Q: The binder covers a mostly helical surface of a hemerythrin-like domain-containing protein from an unclassified Microbulbifer.

Target: MDQDIKSQLRIIFRKSEEVFGAENSLGTPDLLPFCNSILELYKAASDMHMEFEEAFIEDFDIHKECTWELAQVCMYHLRLPKYKTHLEKRLKEARSAPDWRAIPVIEHILNAYEDPWKDKEMFYDTNS

Starting antibody Fv: VH: EVQLVESGGGLVQPGGSLRLSCATSGYTFDGSSMHWMRQAPGKGLEWVAGIQVNKGITSYADSVKGRFTISVDKSKNTLYLQMNSLRAEDTAVYYCARRKLLIDLYSDTPSHVWGQGTLVTVSS VL: DIQMTQSPSSLSASVGDRVTITCRASQDVALSLNWYQQKPGKAPKLLIYYVFIRQSGVPSRFSGSGSGTDYTLTISSLQPEDFATYYCQQFYGTPWTFGAGTKVEIK

In silico complex, binder last:
Amino acid sequence: MDQDIKSQLRIIFRKSEEVFGAENSLGTPDLLPFCNSILELYKAASDMHMEFEEAFIEDFDIHKECTWELAQVCMYHLRLPKYKTHLEKRLKEARSAPDWRAIPVIEHILNAYEDPWKDKEMFYDTNS
Amino acid sequence: EVQLVESGGGLVQPGGSLRLSCATSGYTFDGSSMHWMRQAPGKGLEWVAGIQVNKGITSYADSVKGRFTISVDKSKNTLYLQMNSLRAEDTAVYYCARRKLLIDLYSDTPSHVWGQGTLVTVSS
Amino acid sequence: DIQMTQSPSSLSASVGDRVTITCRASQDVALSLNWYQQKPGKAPKLLIYYVFIRQSGVPSRFSGSGSGTDYTLTISSLQPEDFATYYCQQFYGTPWTFGAGTKVEIK
């Protein structure tokens, strides 16, 4: 059961990266169908929300298939608490190293948990 | 449980008009797009028209453009299809459908809902 | 417009068989794809939405897969009540478009 959810999430992550990175991409609005797929999956699998936490954490640490832009818009809606805590830990580690490439990535994702989320207009003011 | 109910179908002569209604109870159309599909006897499914409820943006299949008008009355929770200049090829069962555009994680409302259909027959 | 090419157009199979129906979109539909079952004289019934998600009340023998332009509906163990016509449908953009259908007949 949980392997089906994680496998489906990895498909969504990989395909979103392919579409977002294409030369003809419209940018962050191209991620909205993938975010919506994840939100619908989350809603339908109400007893498996921990698998979502694990998938996002494993992706950040291991698979690196989900773009930070997709993670950001997903967390605006989902606000996964274990993922947040995990990223806060990784941010402390990145600052100590330092890992200057990781710091802004983590900060952008964590900003989606804030009210107001400053990057919201990049996703939603251009959707049709 | 069916939450969309179409009505207004019937027999009409070519060149005539009908207005189809699609009523809902138990939820609003906010954050949704509403659509009409049709299926001619023995044929496949065809999309007819759609409306993004919050923005009022409409779109139409080329086969009906200029003849059909989709609209929503939010106060009555009702979707309409005004069909003018009807032709024999418009004969079909017409279905309304709802697609959520703004996903609400705390709502049990279905993401995609179809009605049971209403028959329109255009015959001379 | 996004064309949906569905195959096969018909098939005949025995109870218990694994059945696979495919749908190819003329462009990437970003997982915005549904599957429907329709029996004669009845309205289409939603089976699978967003490629993967079974509608409530749909048996677990129905599953969906795919991404990009290539999508598949699988019936893992065909039952007598599964004879029907199956349609894929993209909702990525308007006009929404449907495959031509696959008629599944039980031997």
């Amino acid at each position: 059961m949980d392997q089906d959810i994680k496998s489906q999430l990895r498909i969504i992550f990989r395909k979103s990266e392919e579409v977002f990175g294409a030369e003809n991409s419209l940018g962050t609005p191209d991620l909205l169908p993938f975010c919506n797929s994840i939100l619908e999956l989350y809603k339908a699998a109400s007893d498996m929300h921990m698998e979502f936490e694990e998938a996002f954490i494993e992706d950040f640490d291991i698979h690196k298939e989900c773009t930070w832009e997709l993670a950001q818009v997903c967390m605006y809606h989902l606000r996964l608490p274990k993922y947040k805590t995990h990223l806060e830990k990784r941010l402390k580690e990145a600052r100590s190293a330092p890992d200057w490439r990781a710091i802004p990535v983590i900060e952008h994702i964590l900003n989606a948990y804030e009210d107001p989320w400053k990057d919201k207009e990049m996703f939603y003011d251009t959707n049709s | 449980e069916v939450q969309l109910v179409e009505s207004g179908g019937g027999l009409v002569q070519p060149g005539g008009s009908l207005r189809l209604s699609c009523a809902t109870s138990g939820y609003t159309f906010d954050g949704s797009s509403m659509h009409w599909m049709r299926q001619a006897p023995g044929k496949g499914l065809e999309w007819v028209a759609g409306i993004q409820v919050n923005k009022g943006i409409t779109s139409y299949a080329d086969s009906v453009k200029g003849r059909f008008t989709i609209s929503v009355d939010k106060s009555k929770n009702t979707l309409y299809l005004q069909m003018n200049s009807l032709r024999a090829e418009d004969t079909a069962v017409y279905y309304c459908a709802r697609r959520k555009l703004l996903i609400d994680l705390y709502s049990d409302t279905p993401s995609h809902v179809w009605g049971q259909g209403t028959l329109v027959t255009v015959s001379s | 417009d996004i064309q949906m090419t569905q195959s096969p157009s018909s098939l005949s199979a025995s109870v218990g068989d694994r059945v696979t129906i495919t749908c190819r979109a003329s462009q990437d539909v970003a997982l915005s794809l549904n599957w429907y079952q329709q029996k004669p004289g009845k309205a289409p019934k939603l089976l699978i939405y967003y490629v993967f998600i079974r509608q409530s009340g749909v048996p677990s023998r129905f599953s969906g897969s795919g991404s990009g332009t290539d999508y598949t509906l699988t019936i893992s163990s065909l039952q007598p009540e599964d004879f029907a016509t199956y349609y894929c449908q993209q909702f990525y953009g308007t006009p929404w478009t449907f495959g031509a259908g696959t008629k599944v007949e039980i031997k």

How should I read the mutants?

A: Structures and binding effects are computed, not measured, and may be mistaken. H: and L: mark the binder's heavy and light chains, each numbered sequentially; target residues have no prefix. Each mutant is compared with the template, the best design so far.

Q: H:S107 makes a backbone hydrogen bond with K43, L:Y50 touches N36, S37 and E40, and L:F52 touches Q8, I11 and I12. True or false: H:S107D with L:Y50H and L:F52S leaves predicted binding about equal.

A: False; it is far worse, with no reliable pose. Shrinking two aromatic side chains probably costs packing.

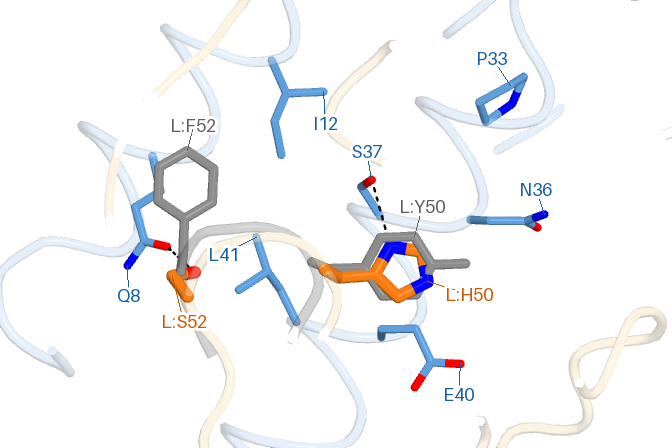
L:Y50H and L:F52S near Q8, I12, N36 and E40, with old side chains gray, new ones orange and target residues blue. In every panel, a dashed line is a polar contact in that particular model; some don't hold up in repeat predictions, and the text doesn't count them.

Q: L:D28 forms a salt bridge with K15, and L:L31 contacts I12 and F34. Should L:D28G with L:L31P keep, gain or lose binding?

A: It likely loses a great deal, and its placement is uncertain. Glycine cannot pair with lysine, and proline may distort CDR-L1.

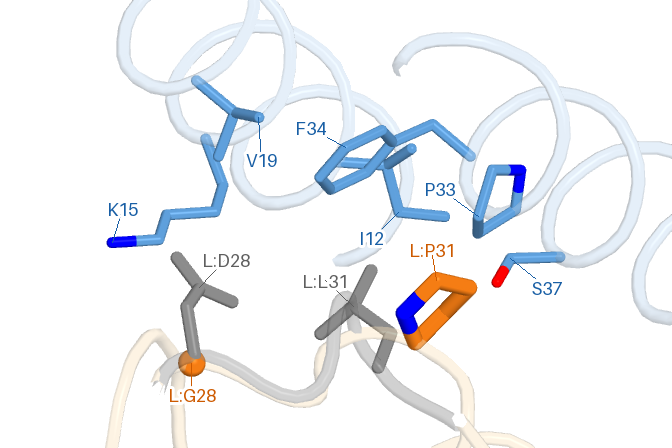
L:D28G and L:L31P near I12, K15 and F34, overlaid on the template's pose.

Q: H:I103 lies against N36, L39 and E40. Does H:I103H improve the binder, together with L:Y50T and L:F52I at the aromatic pair?

A: It appears not; predicted binding falls sharply, leaving no trustworthy pose. Polar histidine may suit L39 poorly, though both rings are also gone.

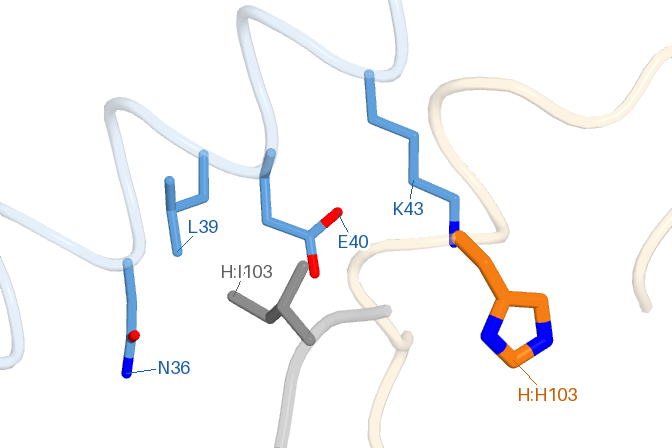
H:I103H near N36, L39 and E40, overlaid on the template's pose.

Q: H:N54 has no stable contact, while H:L105 meets L39, Y42 and L78. Identify the impact of H:N54D with H:L105I.

A: Predicted binding strength increases greatly, making this the template. H:D54 stays uninvolved, and H:I105 keeps the same partners. H:D104 loses a backbone hydrogen bond with K43, but H:K100 no longer crowds that like charge. Isoleucine's branching may reshape CDR-H3 to ease the repulsion.

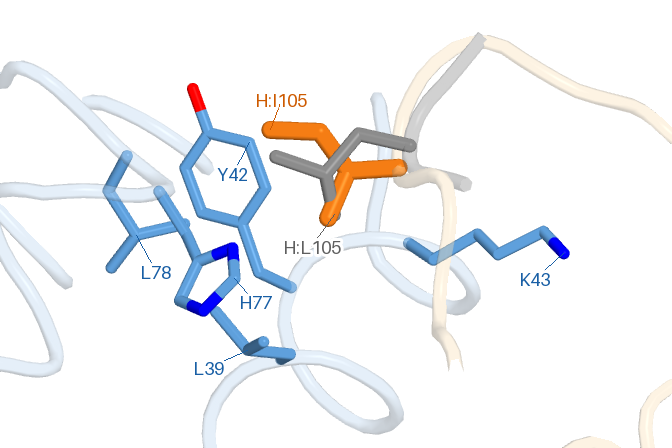
H:L105I beside L39, Y42 and L78.

Q: H:S111 hydrogen-bonds to E40; H:K55 and L:T94 lack steady partners. Tell me what H:K55S, H:S111A and L:T94L do to affinity.

A: They lower predicted affinity steeply, and no dependable pose emerges. Losing the hydroxyl that meets E40 is one plausible cause.

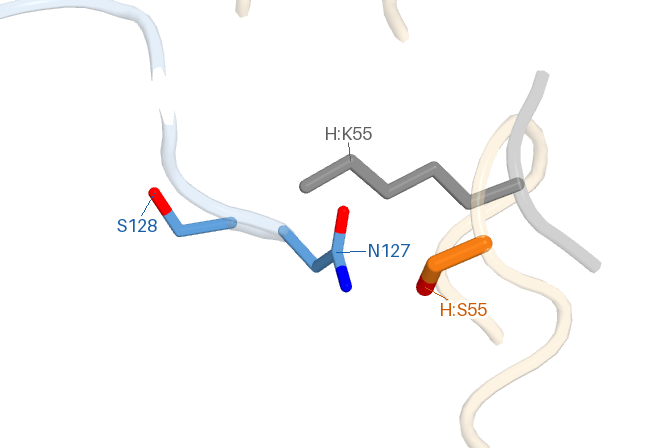
H:K55S near N127 and S128.

Q: H:I103 touches N36, L39 and E40, and L:A30 touches P33 and F34. True or false: H:I103V with L:A30L should bind about as well as the template.

A: False; predicted binding is worse. Both keep their partners, but L:Y92 loses P33, perhaps displaced by the bulkier leucine.

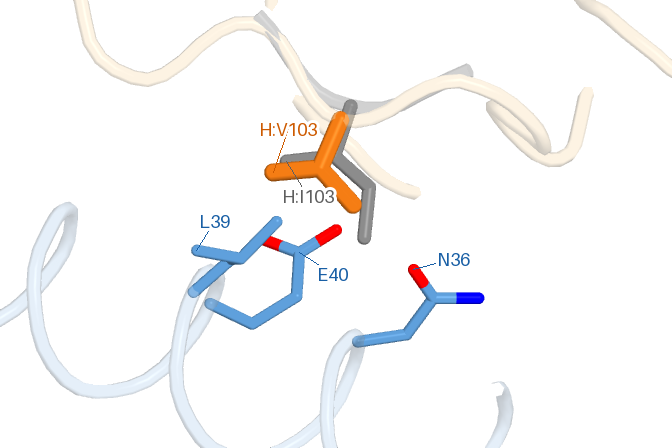
H:I103V beside N36, L39 and E40.

Q: H:I105 meets L39, Y42 and L78, H:T109 has a backbone hydrogen bond with K43, and L:F52 covers Q8, I11 and I12. Should H:I105M, H:T109Q and L:F52N keep, gain or lose binding?

A: A large loss is likely, with no convincing pose. Asparagine seems ill suited to two isoleucines, and flexible methionine may loosen CDR-H3.

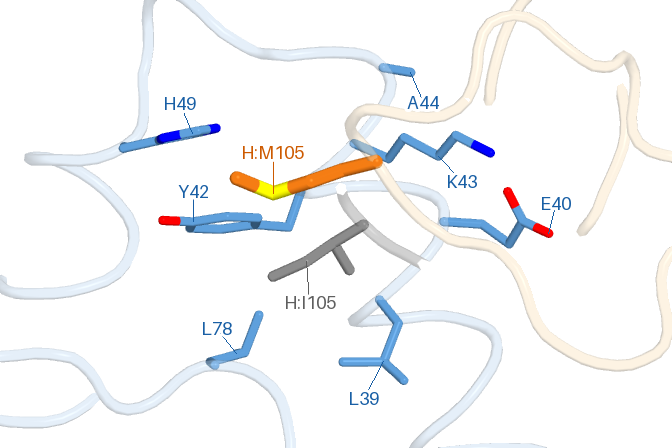
H:I105M near L39, Y42 and L78, overlaid on the template's pose.

Q: H:S107 bonds with K43, L:L31 touches I12 and F34, and L:Y50 spans N36, S37 and E40. Is the binder improved by H:S107Q, L:L31H and L:Y50T?

A: Apparently not; modelled binding is much worse and the pose unresolved. Histidine brings polarity to a greasy patch, and threonine probably lacks tyrosine's reach.

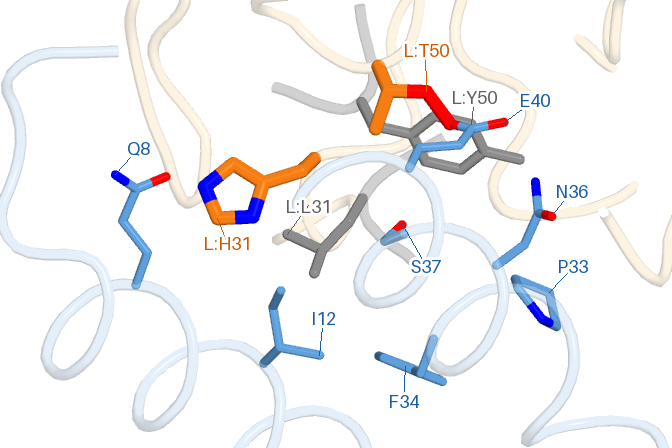
L:Y50T and L:L31H near I12, F34, N36 and E40.

Q: Identify the impact of H:S111R and L:F52L, replacing the serine bonded to E40 and the ring against Q8, I11 and I12.

A: Predicted binding strength drops heavily, without a credible pose. Arginine could pair with glutamate but may not fit, and leucine may not substitute for a flat ring.

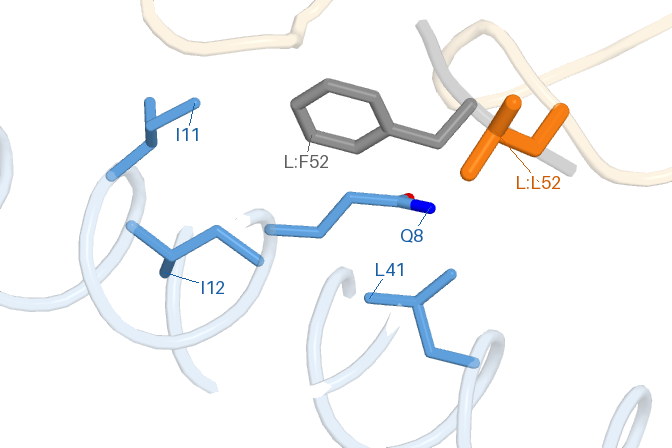
L:F52L near Q8, I11 and I12.

Q: H:I105 contacts L39, Y42 and L78; L:R54 has no lasting contact. What do H:I105L and L:R54T do to affinity?

A: They lower predicted affinity greatly. Leucine misses Y42, and L:T54 has no steady partner. H:D104 regains its bond, but H:K100 approaches K43 again, supporting the idea that isoleucine shapes the loop favorably.

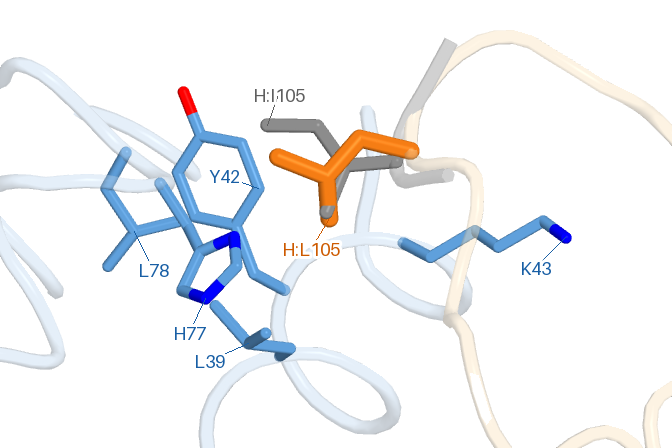
H:I105L near L39, Y42 and L78.

Q: H:I103 touches N36, L39 and E40, H:T109 bonds with K43, and framework residue L:Y49 rests against E40. True or false: H:I103V, H:T109D and L:Y49S leave predicted binding about equal.

A: False; it is better, and this becomes the template. H:V103 keeps its packing, H:D109 keeps the backbone bond, and L:S49 hydrogen-bonds to E40. New backbone hydrogen bonds link H:V103 and H:L101 with N36, and H:D104 with K43, while H:L102 reaches H77. Smaller side chains may let CDR-H3 settle closer, and aspartate complements K43, but no mutation earns the credit alone.

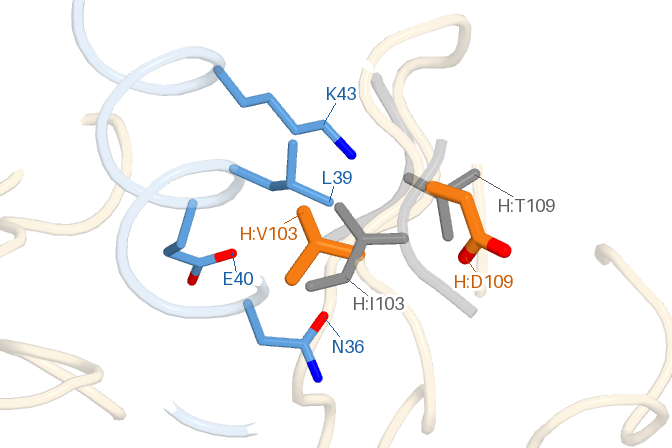
H:I103V and H:T109D near N36, E40 and K43.

Q: H:L102 touches H77, L:A30 touches P33 and F34, and L:L31 touches I12 and F34. Should H:L102F, L:A30L and L:L31V keep, gain or lose binding?

A: They likely lose binding. The pose shifts: H:F102 adds L32 and Y124, L:L30 adds V19 and D30, and L:V31 trades I12 for P33. H:R99 and L:Y50 gain hydrogen bonds, but L:F52 leaves I11. The new contacts seemingly cannot offset a weaker hold on those isoleucines.

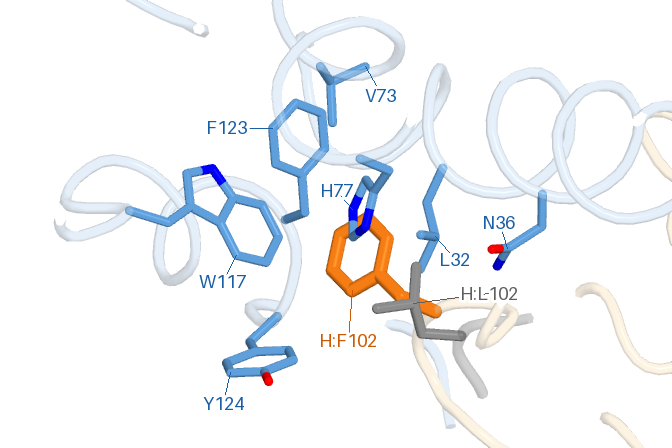
H:L102F near L32, H77 and Y124.

Q: At the same light-chain positions, facing I12, P33 and F34, do L:A30L and L:L31I improve the binder?

A: It appears not; predicted binding worsens greatly. L:L30 swaps P33 and F34 for V19 and D30, L:I31 retains only F34, and H:Y106 loses its hydrogen bond to the H77 backbone. This patch seems to need a particular shape as well as hydrophobicity.

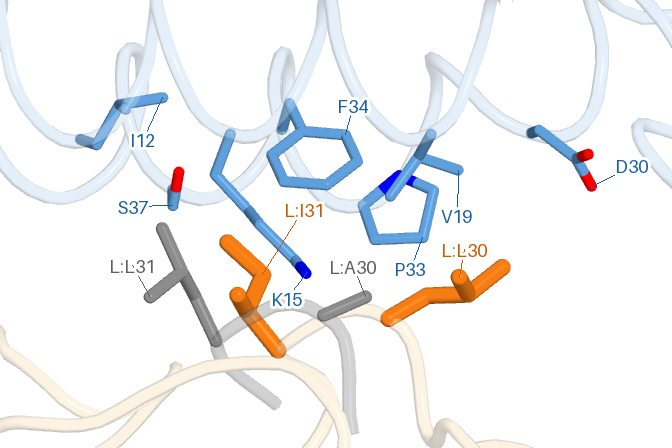
L:A30L and L:L31I near I12, V19, P33 and F34.

Q: L:Q55 only grazes E40, and L:G93 has no regular partner. Identify the impact of L:Q55A with L:G93S.

A: Predicted binding strength is essentially unaffected, so the template stays. Neither new residue holds a contact, suggesting both positions are peripheral.

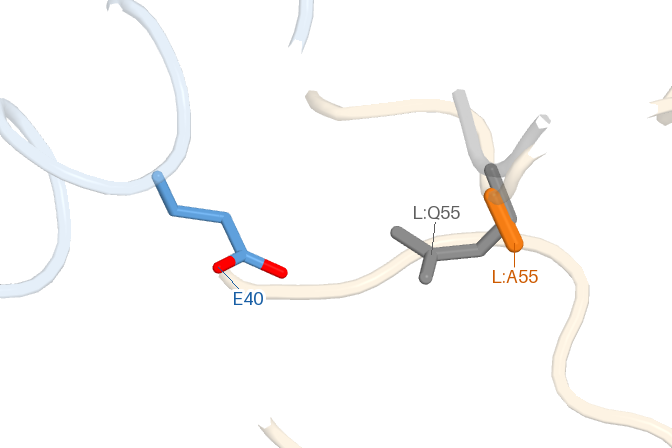
L:Q55A near E40.

Q: H:V103 bonds with N36 and touches L39 and E40; H:I105 meets L39, Y42 and L78. Tell me what H:V103I and H:I105L do to affinity.

A: They lower predicted affinity. H:I103 still packs but lacks the N36 bond, and H:L105 trades L39 for K43. Despite added contacts with K15 and Y124, the H:Y106 and H:D109 hydrogen bonds disappear, suggesting a less snug loop.

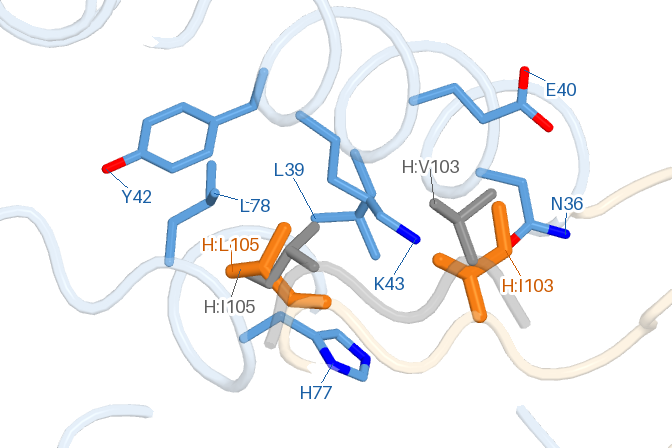
H:V103I and H:I105L near N36, L39, Y42 and K43.

Q: L:A30 touches P33 and F34, L:S49 bonds to E40, and L:V51 has no steady contact. True or false: L:A30L, L:S49Y and L:V51L leave predicted binding about equal.

A: False; it is worse. L:L30 trades P33 for V19, L:Y49 merely leans on E40, and L:L51 stays uninvolved. H:I105 gains K43, but H:V103 loses its N36 bond, and H:L102 and H:Y106 lose H77. The added bulk may keep CDR-H3 from seating closely.

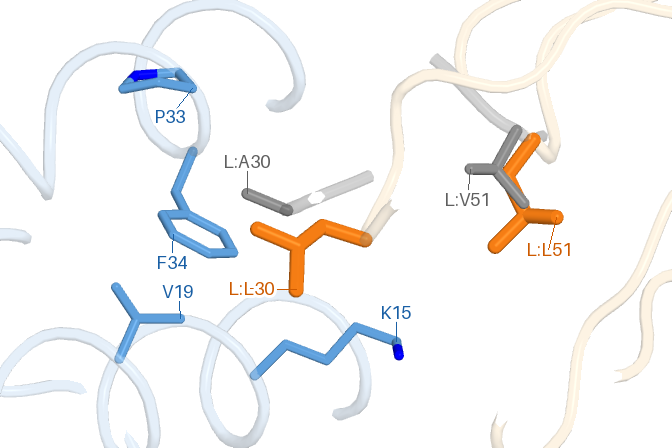
L:A30L and L:V51L near V19, P33 and F34.

Q: Which design comes out best?

A: The one carrying H:N54D, H:I103V, H:L105I, H:T109D and L:Y49S. It is predicted to bind far better than the start, with moderate confidence in its interface.

Final design: VH: EVQLVESGGGLVQPGGSLRLSCATSGYTFDGSSMHWMRQAPGKGLEWVAGIQVDKGITSYADSVKGRFTISVDKSKNTLYLQMNSLRAEDTAVYYCARRKLLVDIYSDDPSHVWGQGTLVTVSS VL: DIQMTQSPSSLSASVGDRVTITCRASQDVALSLNWYQQKPGKAPKLLISYVFIRQSGVPSRFSGSGSGTDYTLTISSLQPEDFATYYCQQFYGTPWTFGAGTKVEIK

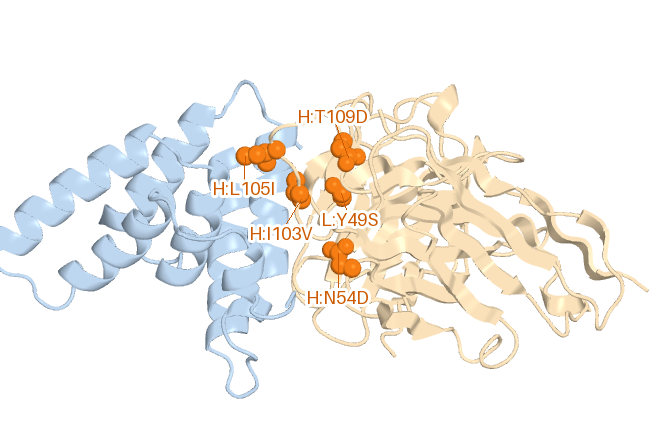
The final complex, with the target pale blue, the binder pale orange and side chains differing from the start as orange spheres.

Q: What does this target want from a binder?

A: The predictions favor a close-fitting CDR-H3 making backbone hydrogen bonds with N36, K43 and H77. Compact, branched H:V103 and H:I105 suit the surface around L39, Y42 and L78. Near K43, they favor acidic H:D109, with H:K100 held away. E40 takes small hydroxyls from H:S111 and L:S49.

On the light chain, they favor aromatic L:Y50 and L:F52, hydrophobic L:L31 against I12 and F34, small L:A30 beside P33, and acidic L:D28 opposite K15. Every mutant that replaces either of those rings, alters L:L31 or enlarges L:A30 fares worse. Because the mutations come in groups, individual blame is uncertain, but the predictions favor avoiding those changes.